The target is the stress-response A/B barrel domain-containing protein from Peptostreptococcus.

Target sequence: MKHIVLFKFEDRDCLDKVDRLLEETYEKLENTHKVIEGYKFSINCLEDKENNMDIILFVDLASSEALPAYINHPDHQEVLAKLKSLGLKDKSVIDIH

Starting minibinder: GSPAEVIEEKMEEVLKAKPGDYIALMALAKGKLNVAIMPSKNGEPEEPVAAFSLDADFSQEELDALAEKMKEKYGVEFTVVSSSQ

Co-folded model of the target and the binder:
Amino acid sequence: MKHIVLFKFEDRDCLDKVDRLLEETYEKLENTHKVIEGYKFSINCLEDKENNMDIILFVDLASSEALPAYINHPDHQEVLAKLKSLGLKDKSVIDIH
Amino acid sequence: GSPAEVIEEKMEEVLKAKPGDYIALMALAKGKLNVAIMPSKNGEPEEPVAAFSLDADFSQEELDALAEKMKEKYGVEFTVVSSSQ
Repeated sequence: MKHIVLFKFEDRDCLDKVDRLLEETYEKLENTHKVIEGYKFSINCLEDKENNMDIILFVDLASSEALPAYINHPDHQEVLAKLKSLGLKDKSVIDIH
Repeated sequence: GSPAEVIEEKMEEVLKAKPGDYIALMALAKGKLNVAIMPSKNGEPEEPVAAFSLDADFSQEELDALAEKMKEKYGVEFTVVSSSQ
């Protein structure tokens, strides 16, 4: 299962901090906690304009049955809270089964 | 502009930044159309490079018509995927 998460922030000034936060968190989710099979993220190539998201996070899961363990993991819940404190404005999801 | 025109403008912006072959995913959930654009290599999708979200309520027929238009106009395969609730 491919789980694509789209993040929009109040502005892109926070993206260096977001980069480090996502790297630290998702490295552990994959390699220490083993609740995901892999991850990558990138800055949207579209400019910071209306409707354009800012960060595209790709999460690889073994199956849809693996989603609850990832979603409910304390480190995942904590990273979302930290993203909100950095100005997270909107979050959207695209799932490929 | 209309949601369809916005999608065309975004696709043109991606193609202008980097010409190439692309696949797009569209997911309709909770009155939003989420779109991710991925480079395609030999028909295989690569990691997304662009994404946007529109306040839009499309029927399946409208999504299919949009996908057909985008394939005809840009040669981009737009795939409609299900959103989990």

All structures and binding outcomes here are computed predictions, not measurements.

The binder's Glu13 rests on target Leu46, and its Phe52 grazes the target loop around Asn51. Would you expect E13S and F52Y to loosen its hold?

Prediction: Yes, it loosens. Tyr52 meets target Asn52, but Ser13 scarcely reaches Leu46, and binder Val49 loses its backbone hydrogen bond to target Cys45. Those losses may outweigh the new contact.

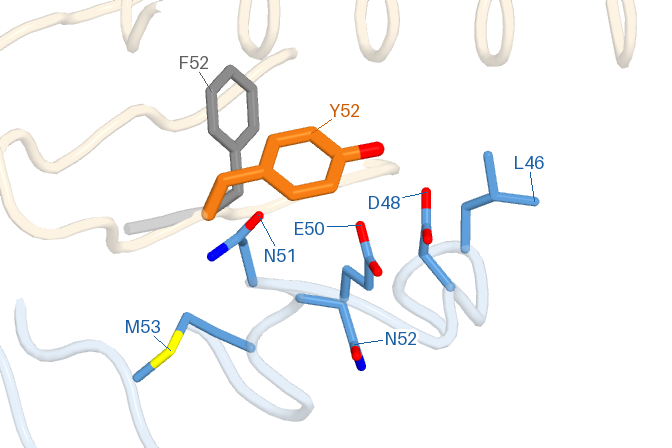
F52Y near target Leu46, Asn51 and Asn52, with the old side chain gray, the new one orange and target residues blue. The close-ups each come from a single predicted structure, whose polar contacts are dashed; some don't hold up in repeat predictions, and the text doesn't count them.

Binder Ser84 hydrogen-bonds to target Asp95. Does S84N, with F52L at the lightly engaged Phe52, bring stronger predicted binding than the starting design's?

Prediction: No, binding weakens sharply. Leu52 lies against target Asn51 and Asn52, while Asn84 touches Asp95 without the hydrogen bond. Bonds to target Ser42 and Cys45 also disappear, which probably adds to the cost.

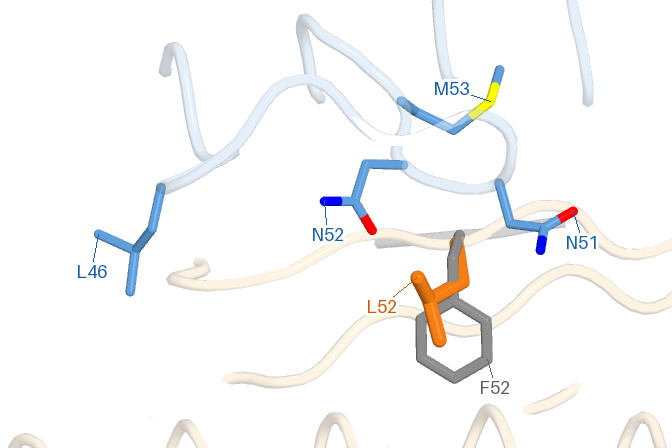
F52L beside target Asn51 and Asn52.

Binder Leu25 covers target Ile94 and Ile96, Phe52 brushes the Asn51 loop, and Ser82 skims Asp95. Is the L25M, F52M and S82F variant predicted to bind more tightly or more loosely than the start?

Prediction: Much more loosely. Met25 adds target Ile4, but neither Met52 nor Phe82 finds a firm partner. Lost contacts from the binder's first helix to target Leu46 and Asn52 may contribute.

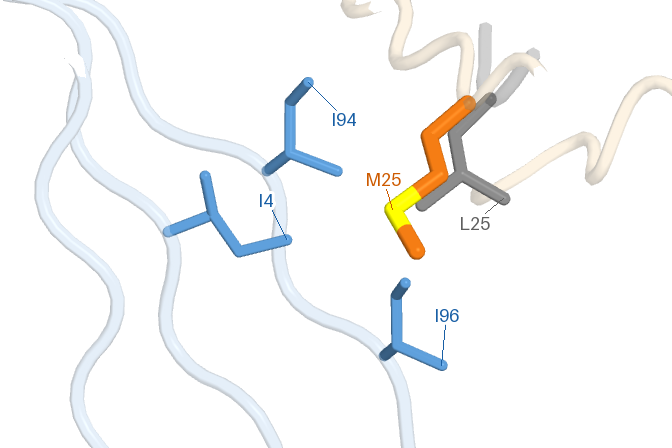
L25M among target Ile4, Ile94 and Ile96.

Neither Ala17, in the binder's first helix, nor its loop residue Phe58 steadily touches the target. Would you expect A17L and F58L to loosen the hold?

Prediction: No, it tightens, making this the best design so far. Leu17 reaches target Cys45, while Leu58 has no lasting contact. Added nonpolar packing at position 17 is the likelier cause, though the swaps are not separated.

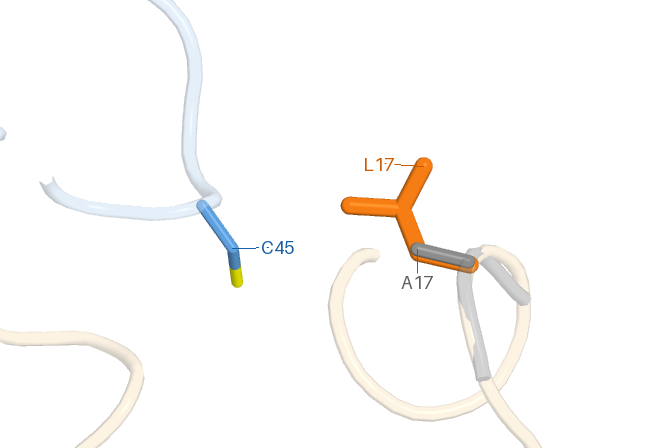
A17L beside target Cys45.

Binder Phe52 now leans on target Asn51, and Ser53 bonds to it through the backbone. Do F52L and S53N bring stronger predicted binding than the best design so far?

Prediction: No, binding is far weaker. The binder cannot be reliably placed on the target, so no contacts explain the drop.

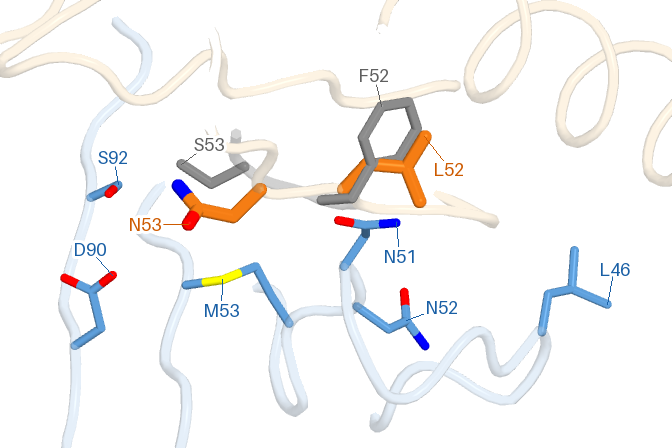
S53N and F52L with target Asn51, Asn52 and Met53.

Binder Glu47 forms a salt bridge with target Lys40, and Ser53 pairs with target Asn51. Does the E47D and S53E variant bind more tightly or more loosely in the model?

Prediction: More loosely. Both interactions survive, and Glu53 adds contacts with target Met53 and Ser92. However, it puts negative charge near target Asp90, which loses its salt bridge to binder Lys32. Repulsion is a plausible cause.

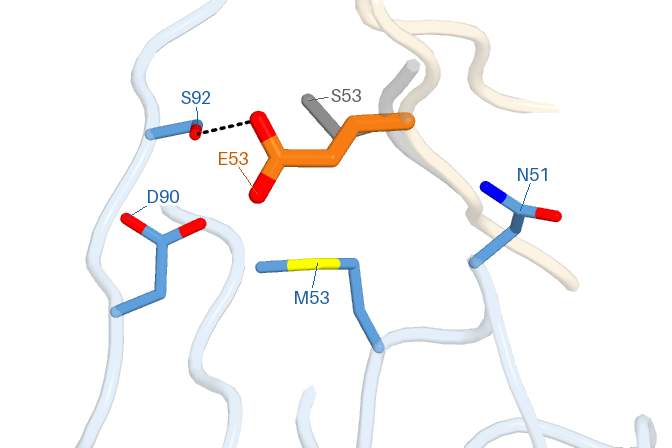
S53E near target Met53, Asp90 and Ser92.

Would you expect F52I and S53T, at the two binder strand positions holding target Asn51, to loosen the grip?

Prediction: No, it is about unchanged, and the swaps are not kept. Ile52 adds target Asn52, and Thr53 adds target Met53 while retaining the backbone bonds. Both side chains are beta-branched, a shape that suits strands and may explain the tolerance.

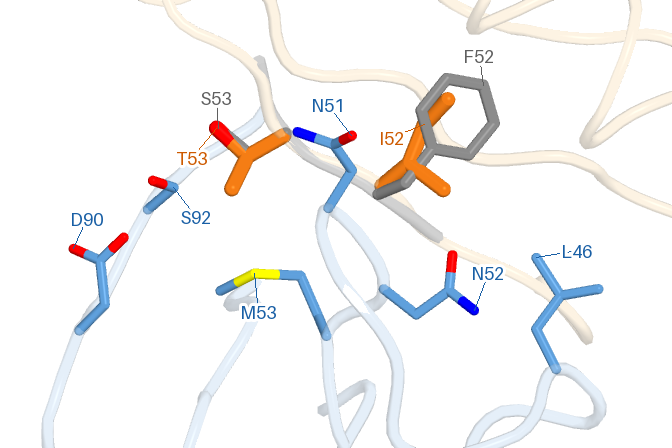
F52I and S53T along target Asn51, Asn52 and Met53.

Binder Leu17 sits against target Cys45, while Leu54 only brushes Asn51. Do L17A and L54T strengthen predicted binding?

Prediction: No, it weakens greatly. Ala17 falls short of Cys45, Thr54 remains marginal, and the salt bridge to target Lys40 goes. Together with the A17L round, this suggests that leucine at position 17 is useful.

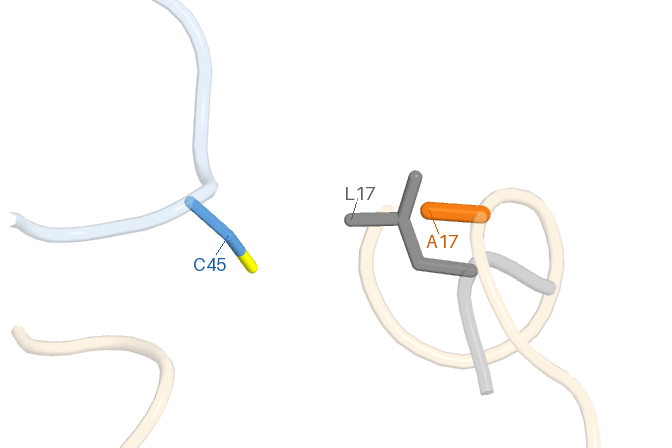
L17A beside target Cys45.

Binder Leu17 touches target Cys45, and Phe52 and Ser53 engage Asn51. Should we expect the L17I, F52L and S53M variant to bind more tightly or more loosely?

Prediction: Far more loosely. Ile17 shifts to target Leu46, Leu52 adds Asn52, and the new methionine meets target Met53 and Asp90. Binder Lys10 and Val14 lose contacts with the target loop, suggesting a less well seated helix.

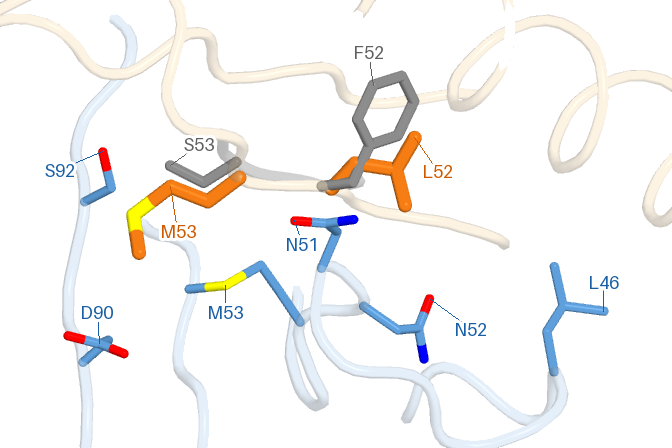
S53M and F52L near target Asn51, Asn52, Met53 and Asp90.

Binder Phe52 rests on target Asn51, and Ser82 now hydrogen-bonds to Asp95 and His97. Would you expect F52V and S82A to loosen the hold?

Prediction: No, it stays about the same, and neither swap carries forward. Val52 keeps the Asn51 contact, while binder positions 82 and 84 lose their hydrogen bonds. Either this tail matters little, or new contacts with target Ser42 and Met53 compensate.

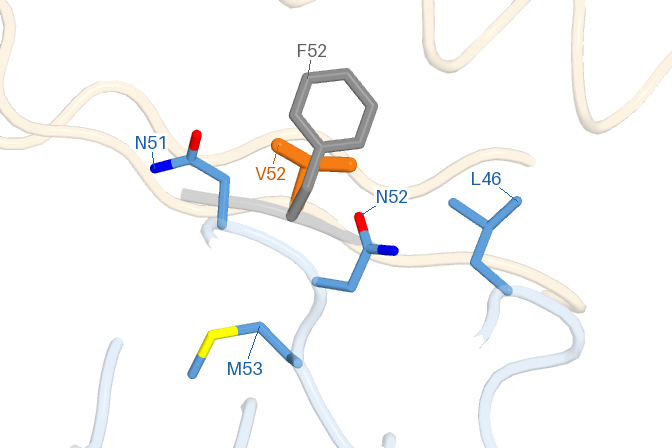
F52V near target Leu46 and Asn51.

Binder Glu47 pairs with target Lys40, while Ala51 nestles against Leu6 and Ile56 and bonds through its backbone to Asn44 and Met53. Do E47R and A51D bring stronger predicted binding?

Prediction: No, it is much weaker, with no dependable bound arrangement. Arg47 might repel Lys40, and Asp51 would push a charge against nonpolar side chains. Either could be responsible.

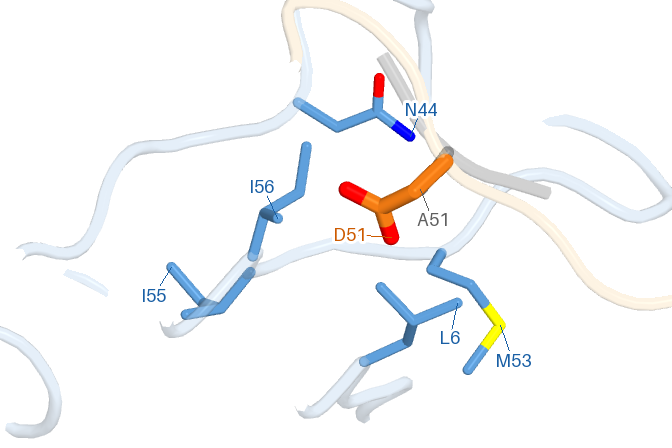
A51D laid onto the earlier design's pose, near target Leu6, Asn44 and Ile56.

Binder Leu25 contacts target Ile94 and Ile96, Met38 has no steady partner, and Leu54 grazes Asn51. Is the L25F, M38F and L54A variant predicted to bind more tightly or more loosely?

Prediction: More tightly, and it becomes the best design so far. Phe25 covers target Ile4 and Ile96, Phe38 meets target Ile4 and Phe58, and Ala54 stays peripheral. The rings probably cover this hydrophobic sheet surface well enough to outweigh lost salt bridges to target Lys40 and Asp90.

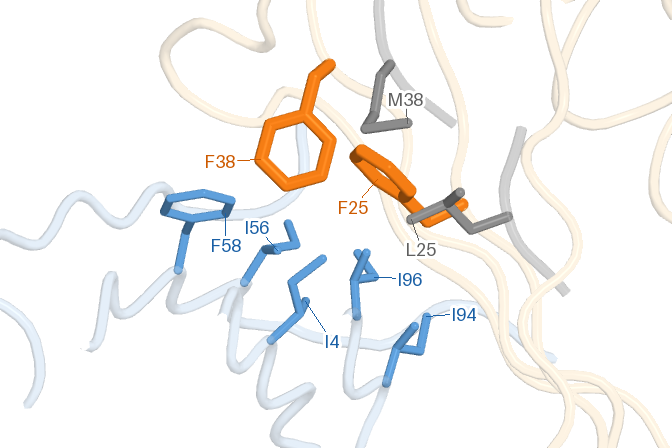
L25F and M38F with target Ile4, Phe58 and Ile96.

Binder Ala51 fits against target Leu6, Met53 and Ile56, and Ala54 hardly reaches Asn51. Would you expect A51H and A54M to loosen the hold?

Prediction: No, it is essentially unchanged, so both alanines stay. His51 keeps the backbone bonds and adds packing against target Asn44, Asp54 and Ile55, while Met54 barely engages. Binder Phe25 and Phe38 lose target Ile4, perhaps cancelling any gain.

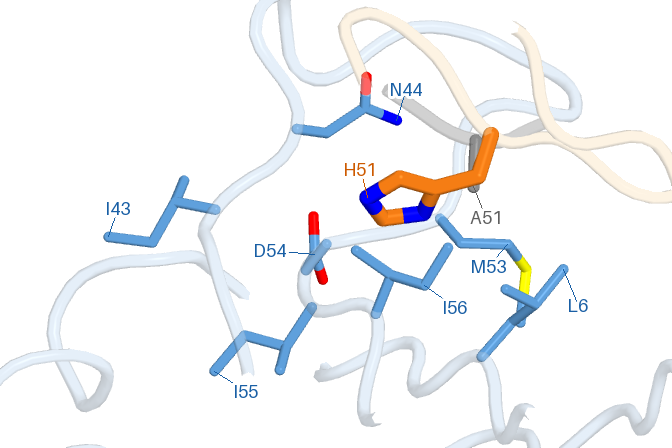
A51H among target Leu6, Asn44, Met53 and Ile56.

The binder's helical Glu8 and Lys69 have no steady target contacts, while Ser53 bonds to target Asn51. Do E8S, S53T and K69A strengthen predicted binding?

Prediction: No, it falls steeply, and the binder docks differently. Thr53 now meets target Asn44, Cys45 and Leu46, Ala69 skims the strand around Asp95, and Ser8 stays free. S53T is tolerated alongside F52I, so the helix swaps may act indirectly, but the contacts leave the cause unclear.

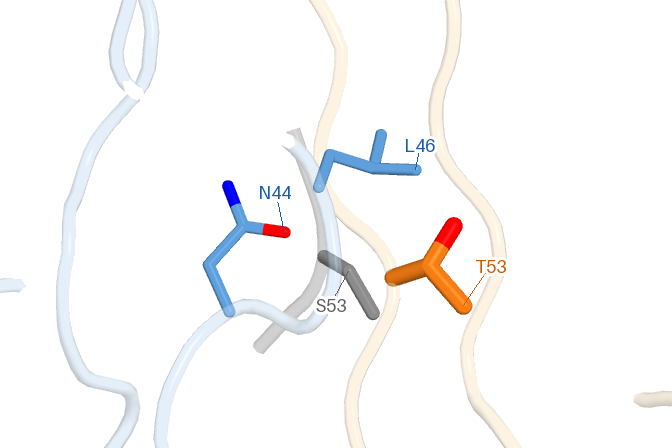
S53T near target Asn44 and Leu46, with the old binder laid onto the new pose.

Binder Val14 presses on target Leu46, and Glu46 lightly touches Lys40. Does the V14A and E46V variant bind more tightly or more loosely in the model?

Prediction: Much more loosely. Ala14 barely reaches Leu46, and Val46 only brushes Lys40, which loses its packing with binder Glu47. Thinner hydrophobic cover over Leu46 is a likely contributor.

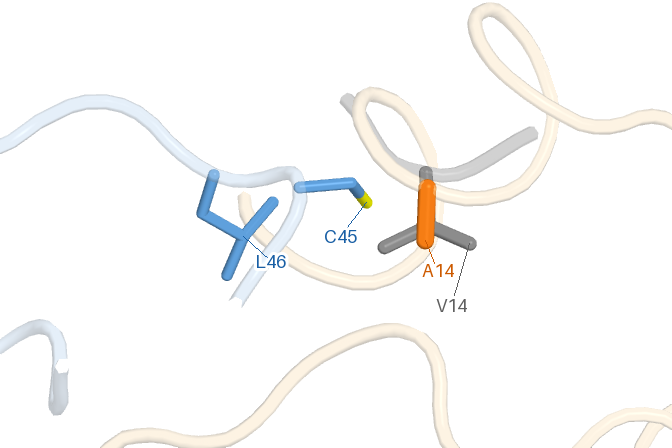
V14A beside target Cys45 and Leu46.

Binder Val14, Glu47 and Ser53 contact target Leu46, Lys40 and Asn51, respectively. Would you expect V14I, E47D and S53A to loosen the hold?

Prediction: No, it roughly matches the best design so far, which is retained. Asp47 scarcely touches Lys40, and binder Leu17 loses target Cys45. Still, Ile14 covers Leu46 and Ala53 keeps the backbone pairing with Asn51, which may be enough.

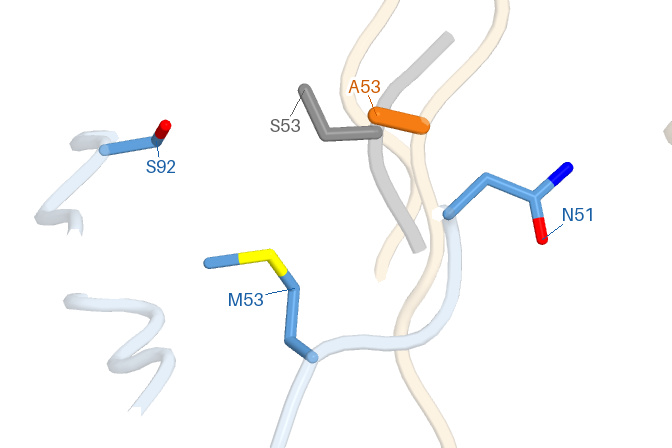
S53A near target Asn51, Met53 and Ser92.

Binder Phe52 and Ser53 still hold target Asn51. With Phe25, Phe38 and Ala54 now in the binder, do F52I and S53T bring stronger predicted binding?

Prediction: Yes, stronger binding results, and both swaps are kept. Ile52 spans target Leu46 and Asn51, while Thr53 retains the backbone bonds and adds target Met53. In this pair's earlier, neutral round, Ile52 meets Asn52 rather than Leu46, so the intervening swaps may seat it more favorably.

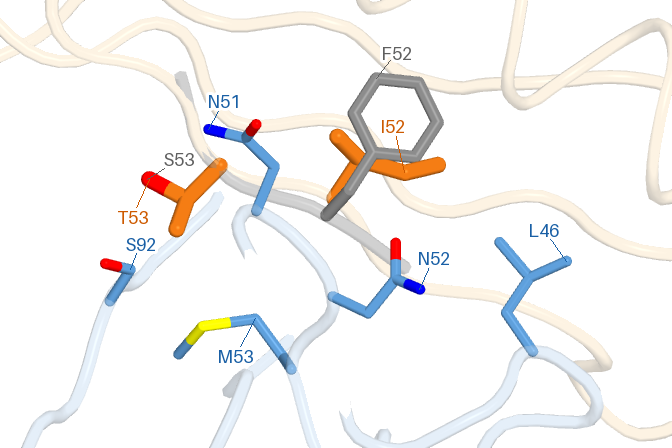
F52I and S53T with target Leu46, Asn51 and Met53.

The best design overall carries A17L, L25F, M38F, F52I, S53T, L54A and F58L. It is predicted to bind far better than the start, with a confidently modelled interface.

Final sequence: GSPAEVIEEKMEEVLKLKPGDYIAFMALAKGKLNVAIFPSKNGEPEEPVAAITADADLSQEELDALAEKMKEKYGVEFTVVSSSQ

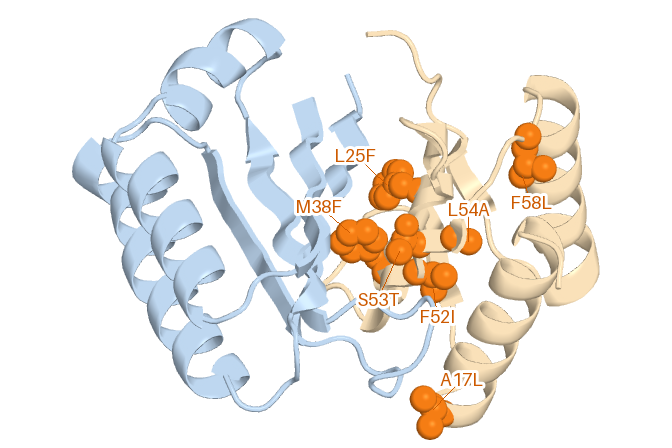
The final complex, with the target pale blue, the binder pale orange and side chains that differ from the start as orange spheres.

What does this target want from a binder?

The predictions favor nonpolar cover in two places, although every round combines swaps, so individual roles remain inferences. Target Cys45 and Leu46 suit aliphatic side chains on the binder: valine or isoleucine at 14, leucine at 17 and isoleucine at 52. Target Ile4, Phe58 and Ile96 suit aromatic rings at binder positions 25 and 38.

They also favor a binder strand whose Val49, Ala51 and Thr53 pair backbone to backbone with target Cys45, Met53 and Asn51, with histidine tolerated at binder position 51. Around it, binder Lys10, Lys32 and Asn34 supply polar contacts to target Asn52, Asp90 and Ser92.

The predictions argue against shrinking binder positions 14 or 17 to alanine, placing acidic residues at 51 or 53, or putting arginine at 47 opposite target Lys40. Leucine at binder position 52 also warrants caution, since every variant carrying it is predicted to bind much more weakly.